Q: What chemical problem does this site on Neisseria meningitidis riboflavin synthase pose?

A: A binder must cover a largely hydrophobic helix face while accommodating the charged side chains and exposed backbone around it. All structures and effects on binding here come from prediction, not laboratory measurement.

Q: The target sequence is: MLSEGISDGIFRGEMLQFAPFLPTQGNRIMFTGIVQGLGKLTAIHRPSEAFHTYVVELPQEAADNLQRGASVANNGCCLTITEIEGNRVSFDLMAETLAKTNLGLLKEGDCVNIERAARFGDEIGGHVMSGHIMATVPIVEIERDGFNRTVWFSLPHELKPYILTKGFVGLDGCSLTIGKVEDGRFNVHLIPETLERTLFGSRKVGDRINIEIDPNTQAIVDTVERLMAQRYAK

The starting binder, our first incumbent, is: FDDDDDLDENISYDEAYQIVIEVFKEMLEFELEGNIEEEEKYLEKFKELMERFADKFDDDELENIMEPMLELQREFRARRR

A model of the two together, with the target as the first chain:
């Protein structure tokens, strides 16, 4: 409303020079790591090498009250809706996103995990996640455990301080508890609901998965390590 | 700094630890409520208190603070599942 009214007021020759009635700035964008369903990538438009537009058909659970400018996690990567046609929404992906996330590996017909941005007071079923993906990690082993599945991921050296046994991690937008951490790898244990609701039901060894470390774990680790380092500087 | 700067030198490890842990628990409570604004405020307060009380922790105590905090995270987040 306010942004539209400002534009309209200017063009109608009335100088609406009031201190603008700014829309209430929402809290920062957050996700919970509870995938709402799978979206389907129906089209990729490539206006340039550095700029792609993905058209994603949203699952029913995520298709209510769509608005341009709303944030949606795609495999845990926060993207902004630029166009809406029914339950199909467009996202613009810049070169950095295409290079750093598994979204750059997608083809038309592929599915993605979908979560709409959470609002104040929404249920937090997982943990607070930002939707900012820093890297991908490959699946290196998948073990069956009855109806469950244990999935091993390669652990990059730079992420090692933040991937801790019993901690939390975001993988393709799923909030998951870390099981074992070994030299150069870590695992999670996936229950049937996660396998049915997310891409993890169809993932294979070699697939690259978007990873986001837990922001609260990062804060704890960075603070402790900074304080330890300061002791030697004294 | 806090109004209690003069009292910091008299705080024991156990007292400093309890203050830090209680602030961390408050942060987790706000996370559960979806109150991200307060959650971030208390996370910053946790960082400030860790720095303020750093000299109350020896190296082992400082390194070992991670496990109780991760356990609290798991306990609080499990309430939502």
């Amino acid at each position: 409303m306010l942004s539209e009214g400002i534009s309209d007021g200017i063009f109608r020759g009335e100088m609406l020079q009031f201190a603008p009635f700014l829309p209430t700035q929402g809290n920062r964008i957050m996700f919970t790591g509870i995938v709402q369903g799978l979206g389907k990538l129906t089209a990729i438009h490539r206006p340039s090498e550095a700029f792609h537009t993905y058209v994603v058909e949203l699952p029913q659970e995520a298709a209510d009250n769509l608005q341009r400018g709303a944030s949606v996690a795609n495999n845990g990567c926060c993207l902004t809706i630029t166009e809406i046609e029914g339950n199909r929404v467009s996202f613009d992906l810049m070169a950095e996103t295409l290079a750093k996330t598994n979204l750059g590996l997608l083809k038309e017909g592929d599915c993605v995990n979908i979560e709409r941005a959470a609002r104040f007071g929404d249920e937090i079923g997982g943990h607070v996640m930002s939707g900012h993906i820093m890297a991908t990690v490959p699946i290196v082993e998948i073990e069956r455990d009855g109806f469950n599945r244990t999935v091993w991921f390669s652990l990059p050296h730079e992420l090692k301080p933040y991937i801790l046994t019993k901690g939390f991690v975001g993988l393709d937008g799923c909030s998951l508890t870390i099981g074992k951490v070994e030299d150069g790898r870590f695992n999670v244990h996936l229950i049937p609901e996660t396998l049915e609701r997310t891409l993890f039901g169809s993932r294979k060894v070699g697939d690259r998965i978007n990873i986001e470390i837990d922001p609260n774990t990062q804060a704890i680790v960075d603070t402790v390590e900074r304080l330890m380092a300061q002791r030697y500087a004294k | 700094f806090d109004d209690d700067d003069d009292l910091d030198e008299n705080i024991s490890y156990d007292e400093a630890y309890q203050i830090v842990i209680e602030v961390f628990k408050e942060m987790l409570e706000f996370e559960l409520e979806g109150n991200i604004e307060e959650e971030e405020k208390y996370l910053e307060k946790f960082k400030e208190l860790m720095e303020r009380f750093a000299d109350k922790f020896d190296d082992d105590e400082l390194e070992n603070i991670m496990e109780p905090m991760l356990e609290l995270q798991r306990e609080f987040r499990a309430r939502r599942r």

Every replacement is in the binder. What comes of glycine 34 to phenylalanine, glutamate 37 to aspartate and phenylalanine 57 to tyrosine?

A: This mutant is predicted to bind far worse, with no reliable placement on the target. Gly34 originally grazes the target's loop at Phe120 to Ile124, Glu37 brushes target Asn27, and Phe57 hydrogen-bonds through its backbone to target Arg231. A bulky ring may not suit the loop at position 34, but no replacement is isolated.

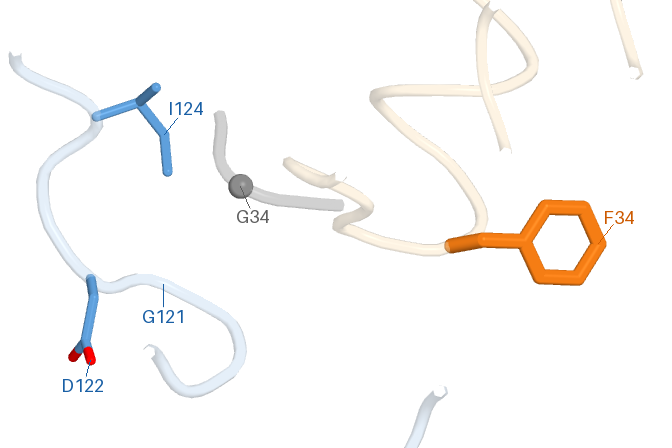
Glycine 34 to phenylalanine, overlaid on the earlier pose by target Gly121, Asp122 and Ile124, with the old side chain gray, the new orange and target residues blue. Here and below, any dashes link polar atoms that lie close in one sampled model; the text counts only contacts that most of the models share.

Q: What about arginine 74 to glutamate and arginine 80 to lysine, in helix 4?

A: Together they are predicted to be neutral. Glu74 still rests against target Lys166, shedding a like-charge pairing but also a hydrogen bond to its backbone. Lys80 loses arginine's bond to the backbone of target Ile124. Relief of repulsion may offset these losses.

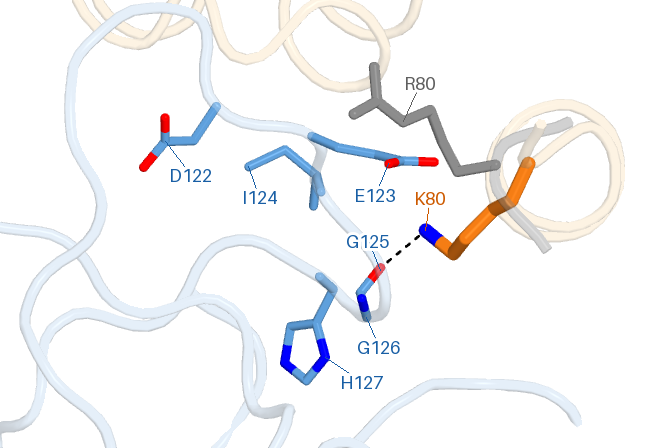
Arginine 80 to lysine, by target Ile124 and Gly125.

Q: And isoleucine 36 to threonine, in helix 3, with arginine 77 to isoleucine, in helix 4?

A: Predicted binding is stronger, and this becomes the incumbent. Thr36 keeps contact with target Arg28 but leaves Met30 and Val128. Ile77 gives up a salt bridge to target Asp214 yet still lies against His127 and Phe168, rings that may suit a nonpolar neighbor. The binder's Asp59 also gains a hydrogen bond to target Tyr232. Either replacement could be responsible.

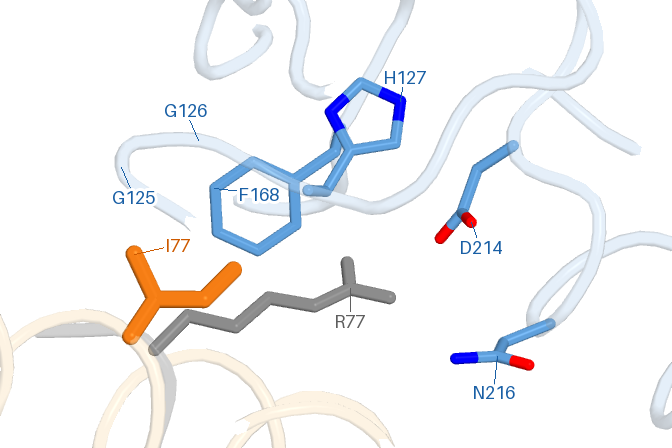
Arginine 77 to isoleucine, by target His127, Phe168 and Asp214.

Q: How do aspartate 58 to serine, in a loop, and leucine 70 to isoleucine, in helix 4, fare?

A: The pair is computed to be favorable and is carried forward. Position 58 only skims target Arg231, before and after. Ile70 retains leucine's contacts with target Leu164 and Gly167 and adds Lys166. Branching nearer the backbone may fit this surface better, though serine could contribute.

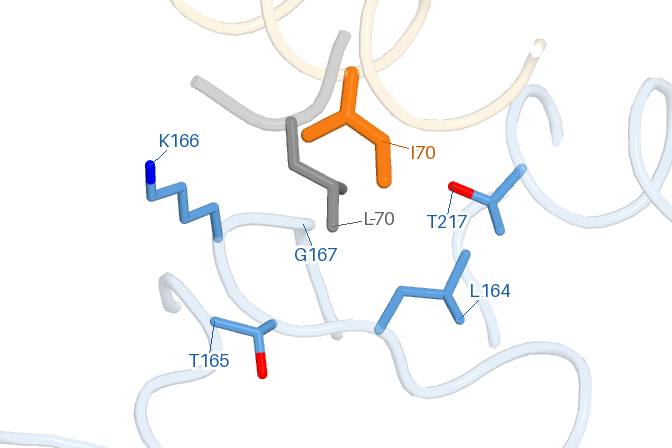
Leucine 70 to isoleucine, by target Leu164, Lys166 and Gly167.

Q: What follows from leucine 32 to histidine, in helix 2, and phenylalanine 46 to tryptophan, in helix 3?

A: Predicted binding is about unchanged, so the incumbent stays. His32, like leucine, hardly reaches target Ile124. Trp46 extends from target Ile220 to Thr223, but other contacts slip, so the larger ring seems to bring no net gain.

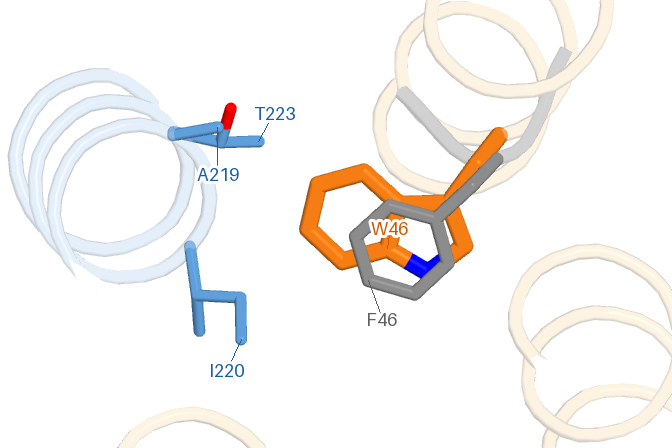
Phenylalanine 46 to tryptophan, by target Ile220 and Thr223.

Q: Take phenylalanine 1 to serine, at the terminus, and glutamate 26 to asparagine, in helix 2.

A: These are predicted to be neutral. Neither position holds a lasting target contact, before or after.

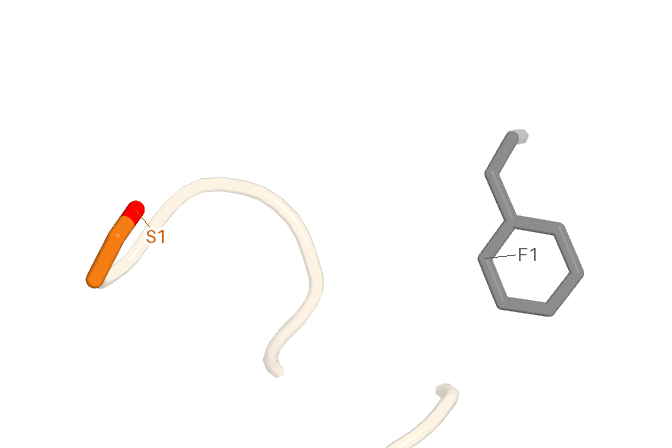
Phenylalanine 1 to serine, with the old binder overlaid on the new pose and no target residue close enough to draw.

Q: And glutamate 37 to valine with glutamate 51 to aspartate, both in helix 3?

A: The mutant is predicted to bind about equally well. Val37 trades a backbone hydrogen bond to target Asn27 for packing against it. Asp51 no longer reaches target Leu227 but preserves the salt bridge to Arg226, so a shorter acid apparently suffices.

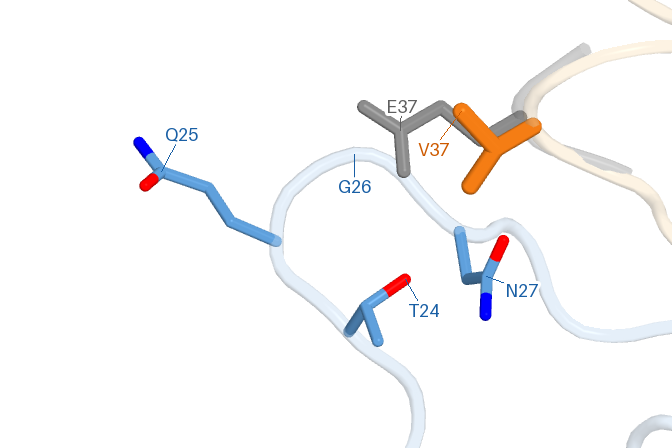
Glutamate 37 to valine, by target Gly26 and Asn27.

Q: What of methionine 50 to glutamine and glutamate 51 to valine, neighbors in helix 3?

A: They are computed to be strongly unfavorable, leaving no dependable pose. In the incumbent, Met50 lies against target Thr223 and Leu227, and Glu51 pairs with Arg226. Putting an amide on a hydrophobic patch and removing the acid could both hurt.

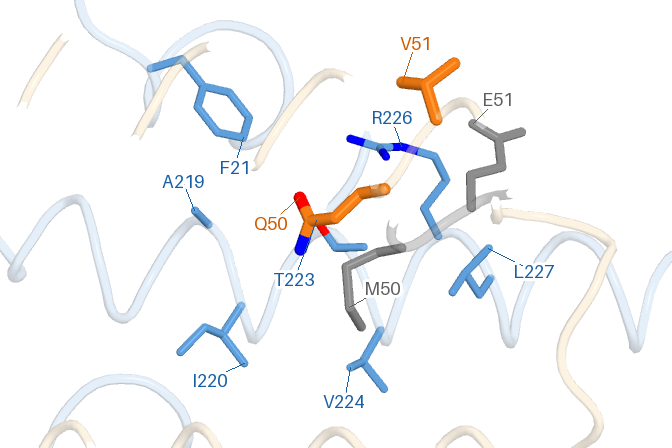
Methionine 50 to glutamine and glutamate 51 to valine, by target Thr223, Arg226 and Leu227.

Q: How about methionine 50 to valine with arginine 80 to tryptophan?

A: Predicted binding is weaker. Val50 scarcely reaches target Thr223 and Leu227, suggesting that methionine's length matters as well as its hydrophobicity. Trp80 loses the bond to target Ile124's backbone and most contact there. The earlier lysine mutant loses that bond harmlessly, which points tentatively to position 50.

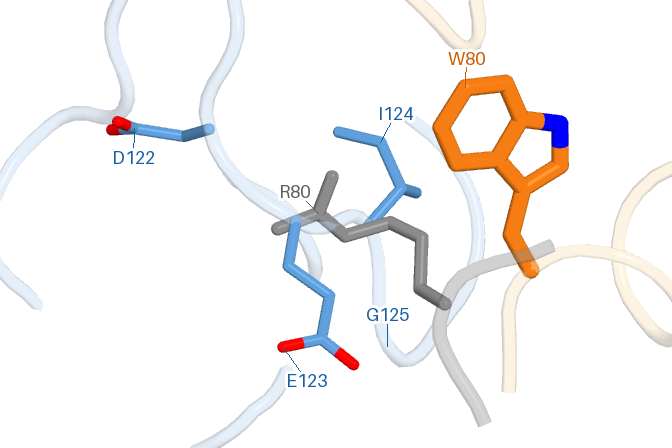
Arginine 80 to tryptophan, by target Glu123 and Ile124.

Q: What happens with isoleucine 11 to lysine, in a loop, and isoleucine 65 to asparagine, in helix 4?

A: The combination is predicted to be strongly deleterious. Position 11 stays off the interface, while Asn65 loses a faint contact with target Ile220 and Val224. The binder's Leu62 and Met66 also lose some target packing. Those changes seem small for such an effect; the isoleucines may support the binder's fold.

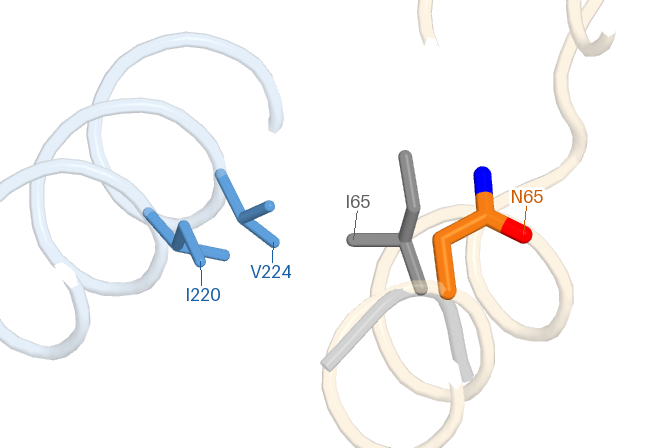
Isoleucine 65 to asparagine, by target Ile220 and Val224.

Q: Consider isoleucine 19 to leucine and valine 20 to threonine, in helix 2, plus phenylalanine 57 to tryptophan.

A: This mutant is predicted to bind worse. Positions 19 and 20 have no steady contact with the target, and Trp57 keeps the backbone bond to target Arg231. These contacts do not explain the decline; altered internal packing might.

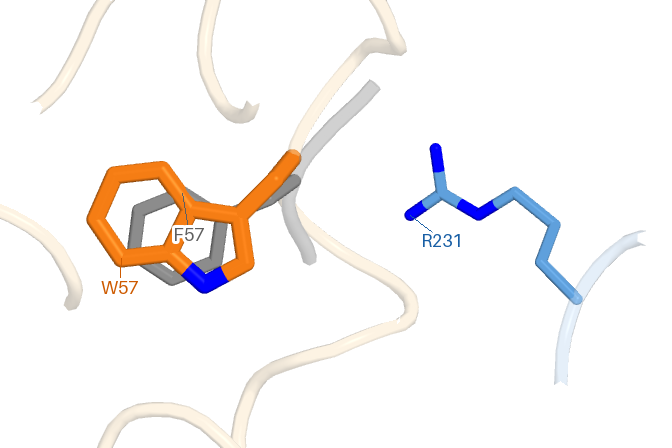
Phenylalanine 57 to tryptophan, by target Arg231.

Q: And glutamate 37 to aspartate, glutamate 51 to aspartate and arginine 80 to glutamine?

A: The set is computed to be neutral. Asp37 swaps the bond to target Asn27 for contact with Gly26, Asp51 still pairs with target Arg226, and Gln80 maintains the bond to target Ile124's backbone. Aspartate 37 thus seems an unlikely culprit in the first mutant.

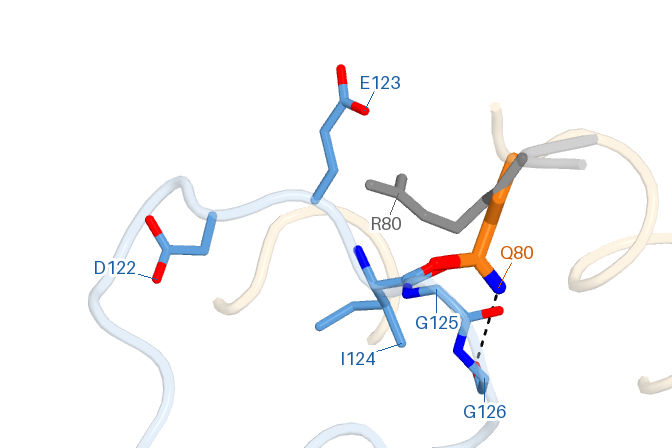
Arginine 80 to glutamine, by target Glu123 and Ile124.

Q: What about valine 20 to alanine, glutamate 26 to methionine and glutamate 31 to methionine, all in helix 2?

A: They are predicted to be deleterious. Met31 still touches target Val128 but cannot reproduce glutamate's hydrogen bond to Asn216, a plausible cost. Positions 20 and 26 remain away from the target, though shrinking Val20 could loosen the fold.

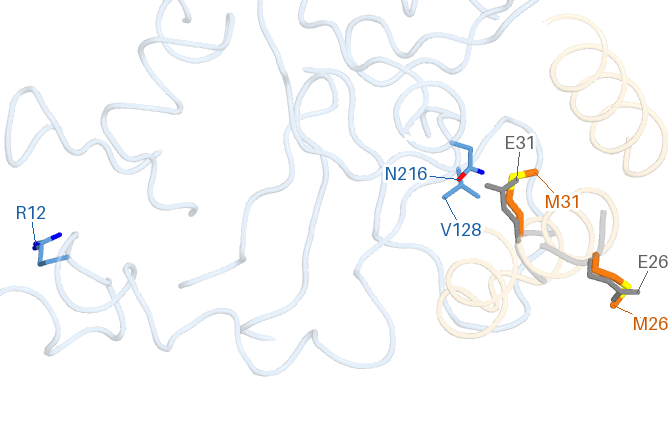
Glutamate 31 to methionine and glutamate 26 to methionine, with target Arg12, Val128 and Asn216.

Q: How do glutamine 18 to glutamate, in helix 2, and isoleucine 70 to methionine fare?

A: Predicted binding is far weaker. Position 18 stays off the interface. Met70 keeps target Leu164 but leaves Lys166 and Gly167 for Thr217, and the binder's Met66 loses contact with Leu164 and Thr217. An unbranched chain may fit poorly here and displace its neighbor.

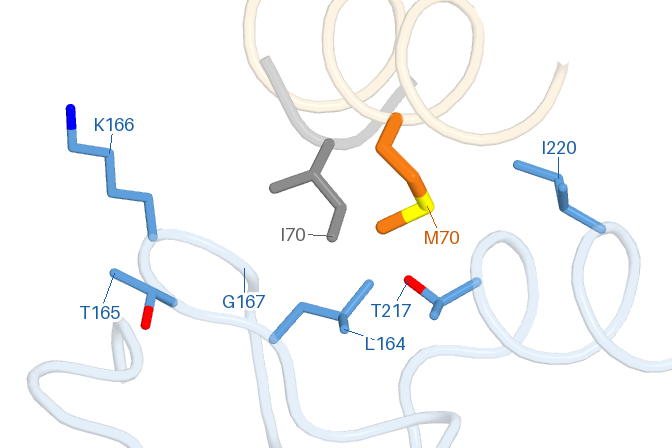
Isoleucine 70 to methionine, by target Leu164, Lys166, Gly167 and Thr217.

Q: What comes of glutamate 31 to glutamine, with glutamate 37 to valine and glutamate 40 to aspartate in helix 3?

A: The mutant is predicted to bind better and becomes the incumbent. Gln31 preserves contact with target Val128 and the hydrogen bond to Asn216, without a charge. Val37 leaves target Asn27 for Gly26. Asp40 forms a salt bridge with target Arg28, which glutamate only grazes in the previous incumbent, and the binder's Gln73 gains a bond to Asn216. These polar pairings may explain the gain, though no replacement is isolated.

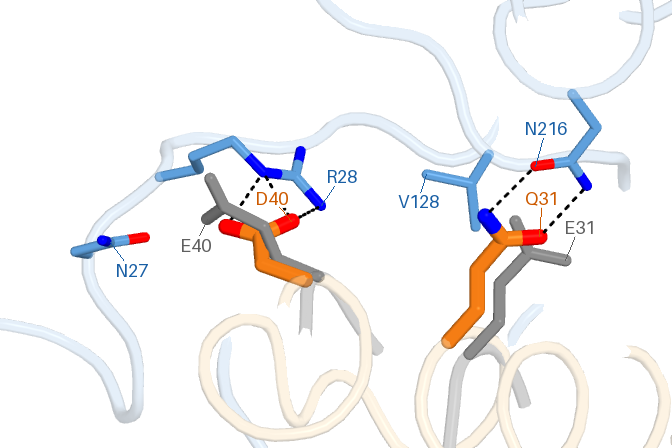
Glutamate 31 to glutamine and glutamate 40 to aspartate, by target Arg28, Val128 and Asn216.

Q: And glycine 34 to alanine, with methionine 66 to leucine and arginine 74 to tyrosine in helix 4?

A: These are computed to be strongly unfavorable, and no convincing complex emerges. In the incumbent, Met66 spans target Leu164, Thr217, Ile220 and Val221, Arg74 contacts target Lys166 and Phe168, and Gly34 brushes target Met30 and Phe120. Leucine may lack methionine's reach, or the loop may need glycine's flexibility; tyrosine could also be responsible.

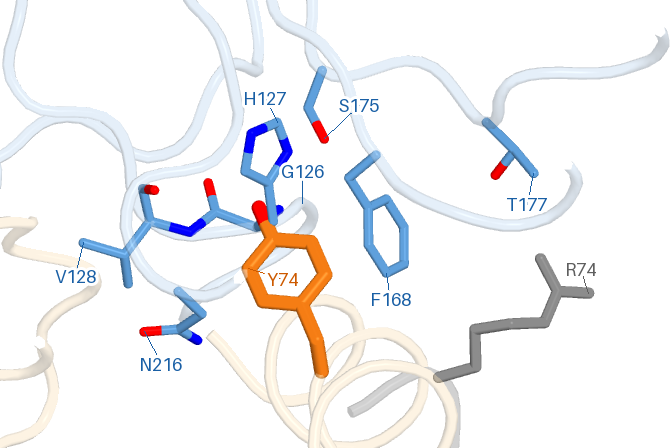
Arginine 74 to tyrosine, overlaid on the earlier pose by target His127, Phe168 and Thr177.

Q: What about phenylalanine 57 to tyrosine, with glutamine 73 to arginine and arginine 74 to methionine in helix 4?

A: The mutant is predicted to bind far worse. Tyr57 retains the backbone bond to target Arg231. Arg73 exchanges hydrogen bonds to target Asp214 and Asn216 for a salt bridge to Asp214, while Met74 leaves target Lys166. Helix 3 also loses contacts with target Ala219, Ile220 and Leu227, suggesting a shift that the salt bridge cannot offset.

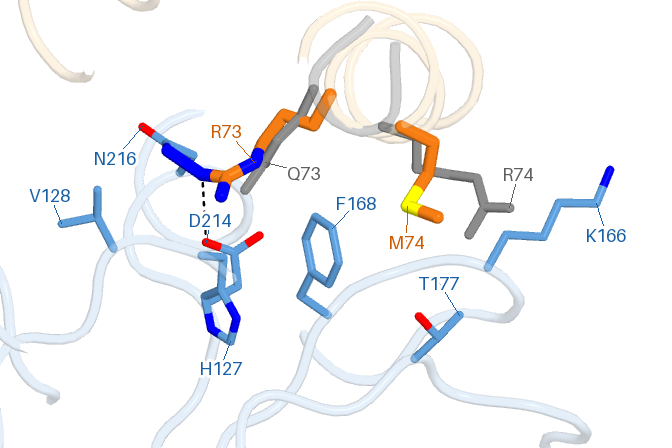
Glutamine 73 to arginine and arginine 74 to methionine, by target Lys166, Phe168, Asp214 and Asn216.

Q: Which design comes out best?

A: The incumbent carrying Gln31, Thr36, Val37, Asp40, Ser58, Ile70 and Ile77, which is predicted to bind far better than the start, with a confidently modelled interface: FDDDDDLDENISYDEAYQIVIEVFKEMLEFQLEGNTVEEDKYLEKFKELMERFADKFSDDELENIMEPMIELQREFIARRR

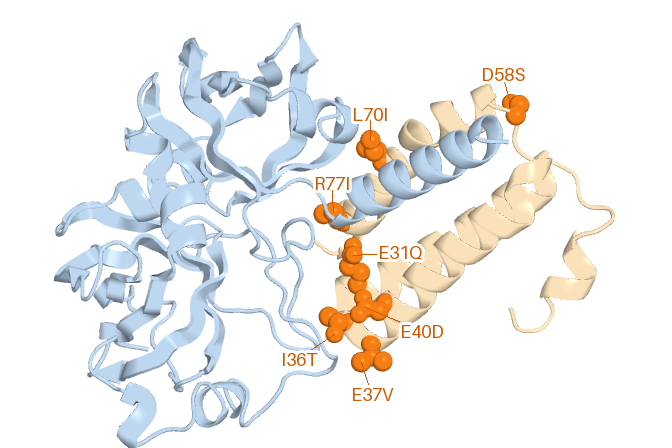
The final complex, with the target pale blue, the binder pale orange and side chains differing from the start as orange spheres.

Q: What does this target want from a binder?

A: The predictions favor hydrophobic coverage of its helix from Ile220 to Met228, supplied by the binder's Phe24, Phe46, Met50, Leu62, Met66 and Met69. They also favor branched nonpolar side chains at binder positions 70, against target Leu164 to Gly167, and 77, against target His127 and Phe168. Around this core, they favor glutamines at 31 and 73 for target Asn216, and acids at 40, 51 and 59 for target Arg28, Arg226 and Arg231.

They disfavor mutants that shorten Met50 or Met66, make 50 or 65 polar, put methionine at 31 or 70, or replace Val20, Gly34 or Phe57. Since replacements always come in groups, each single-position preference remains an inference.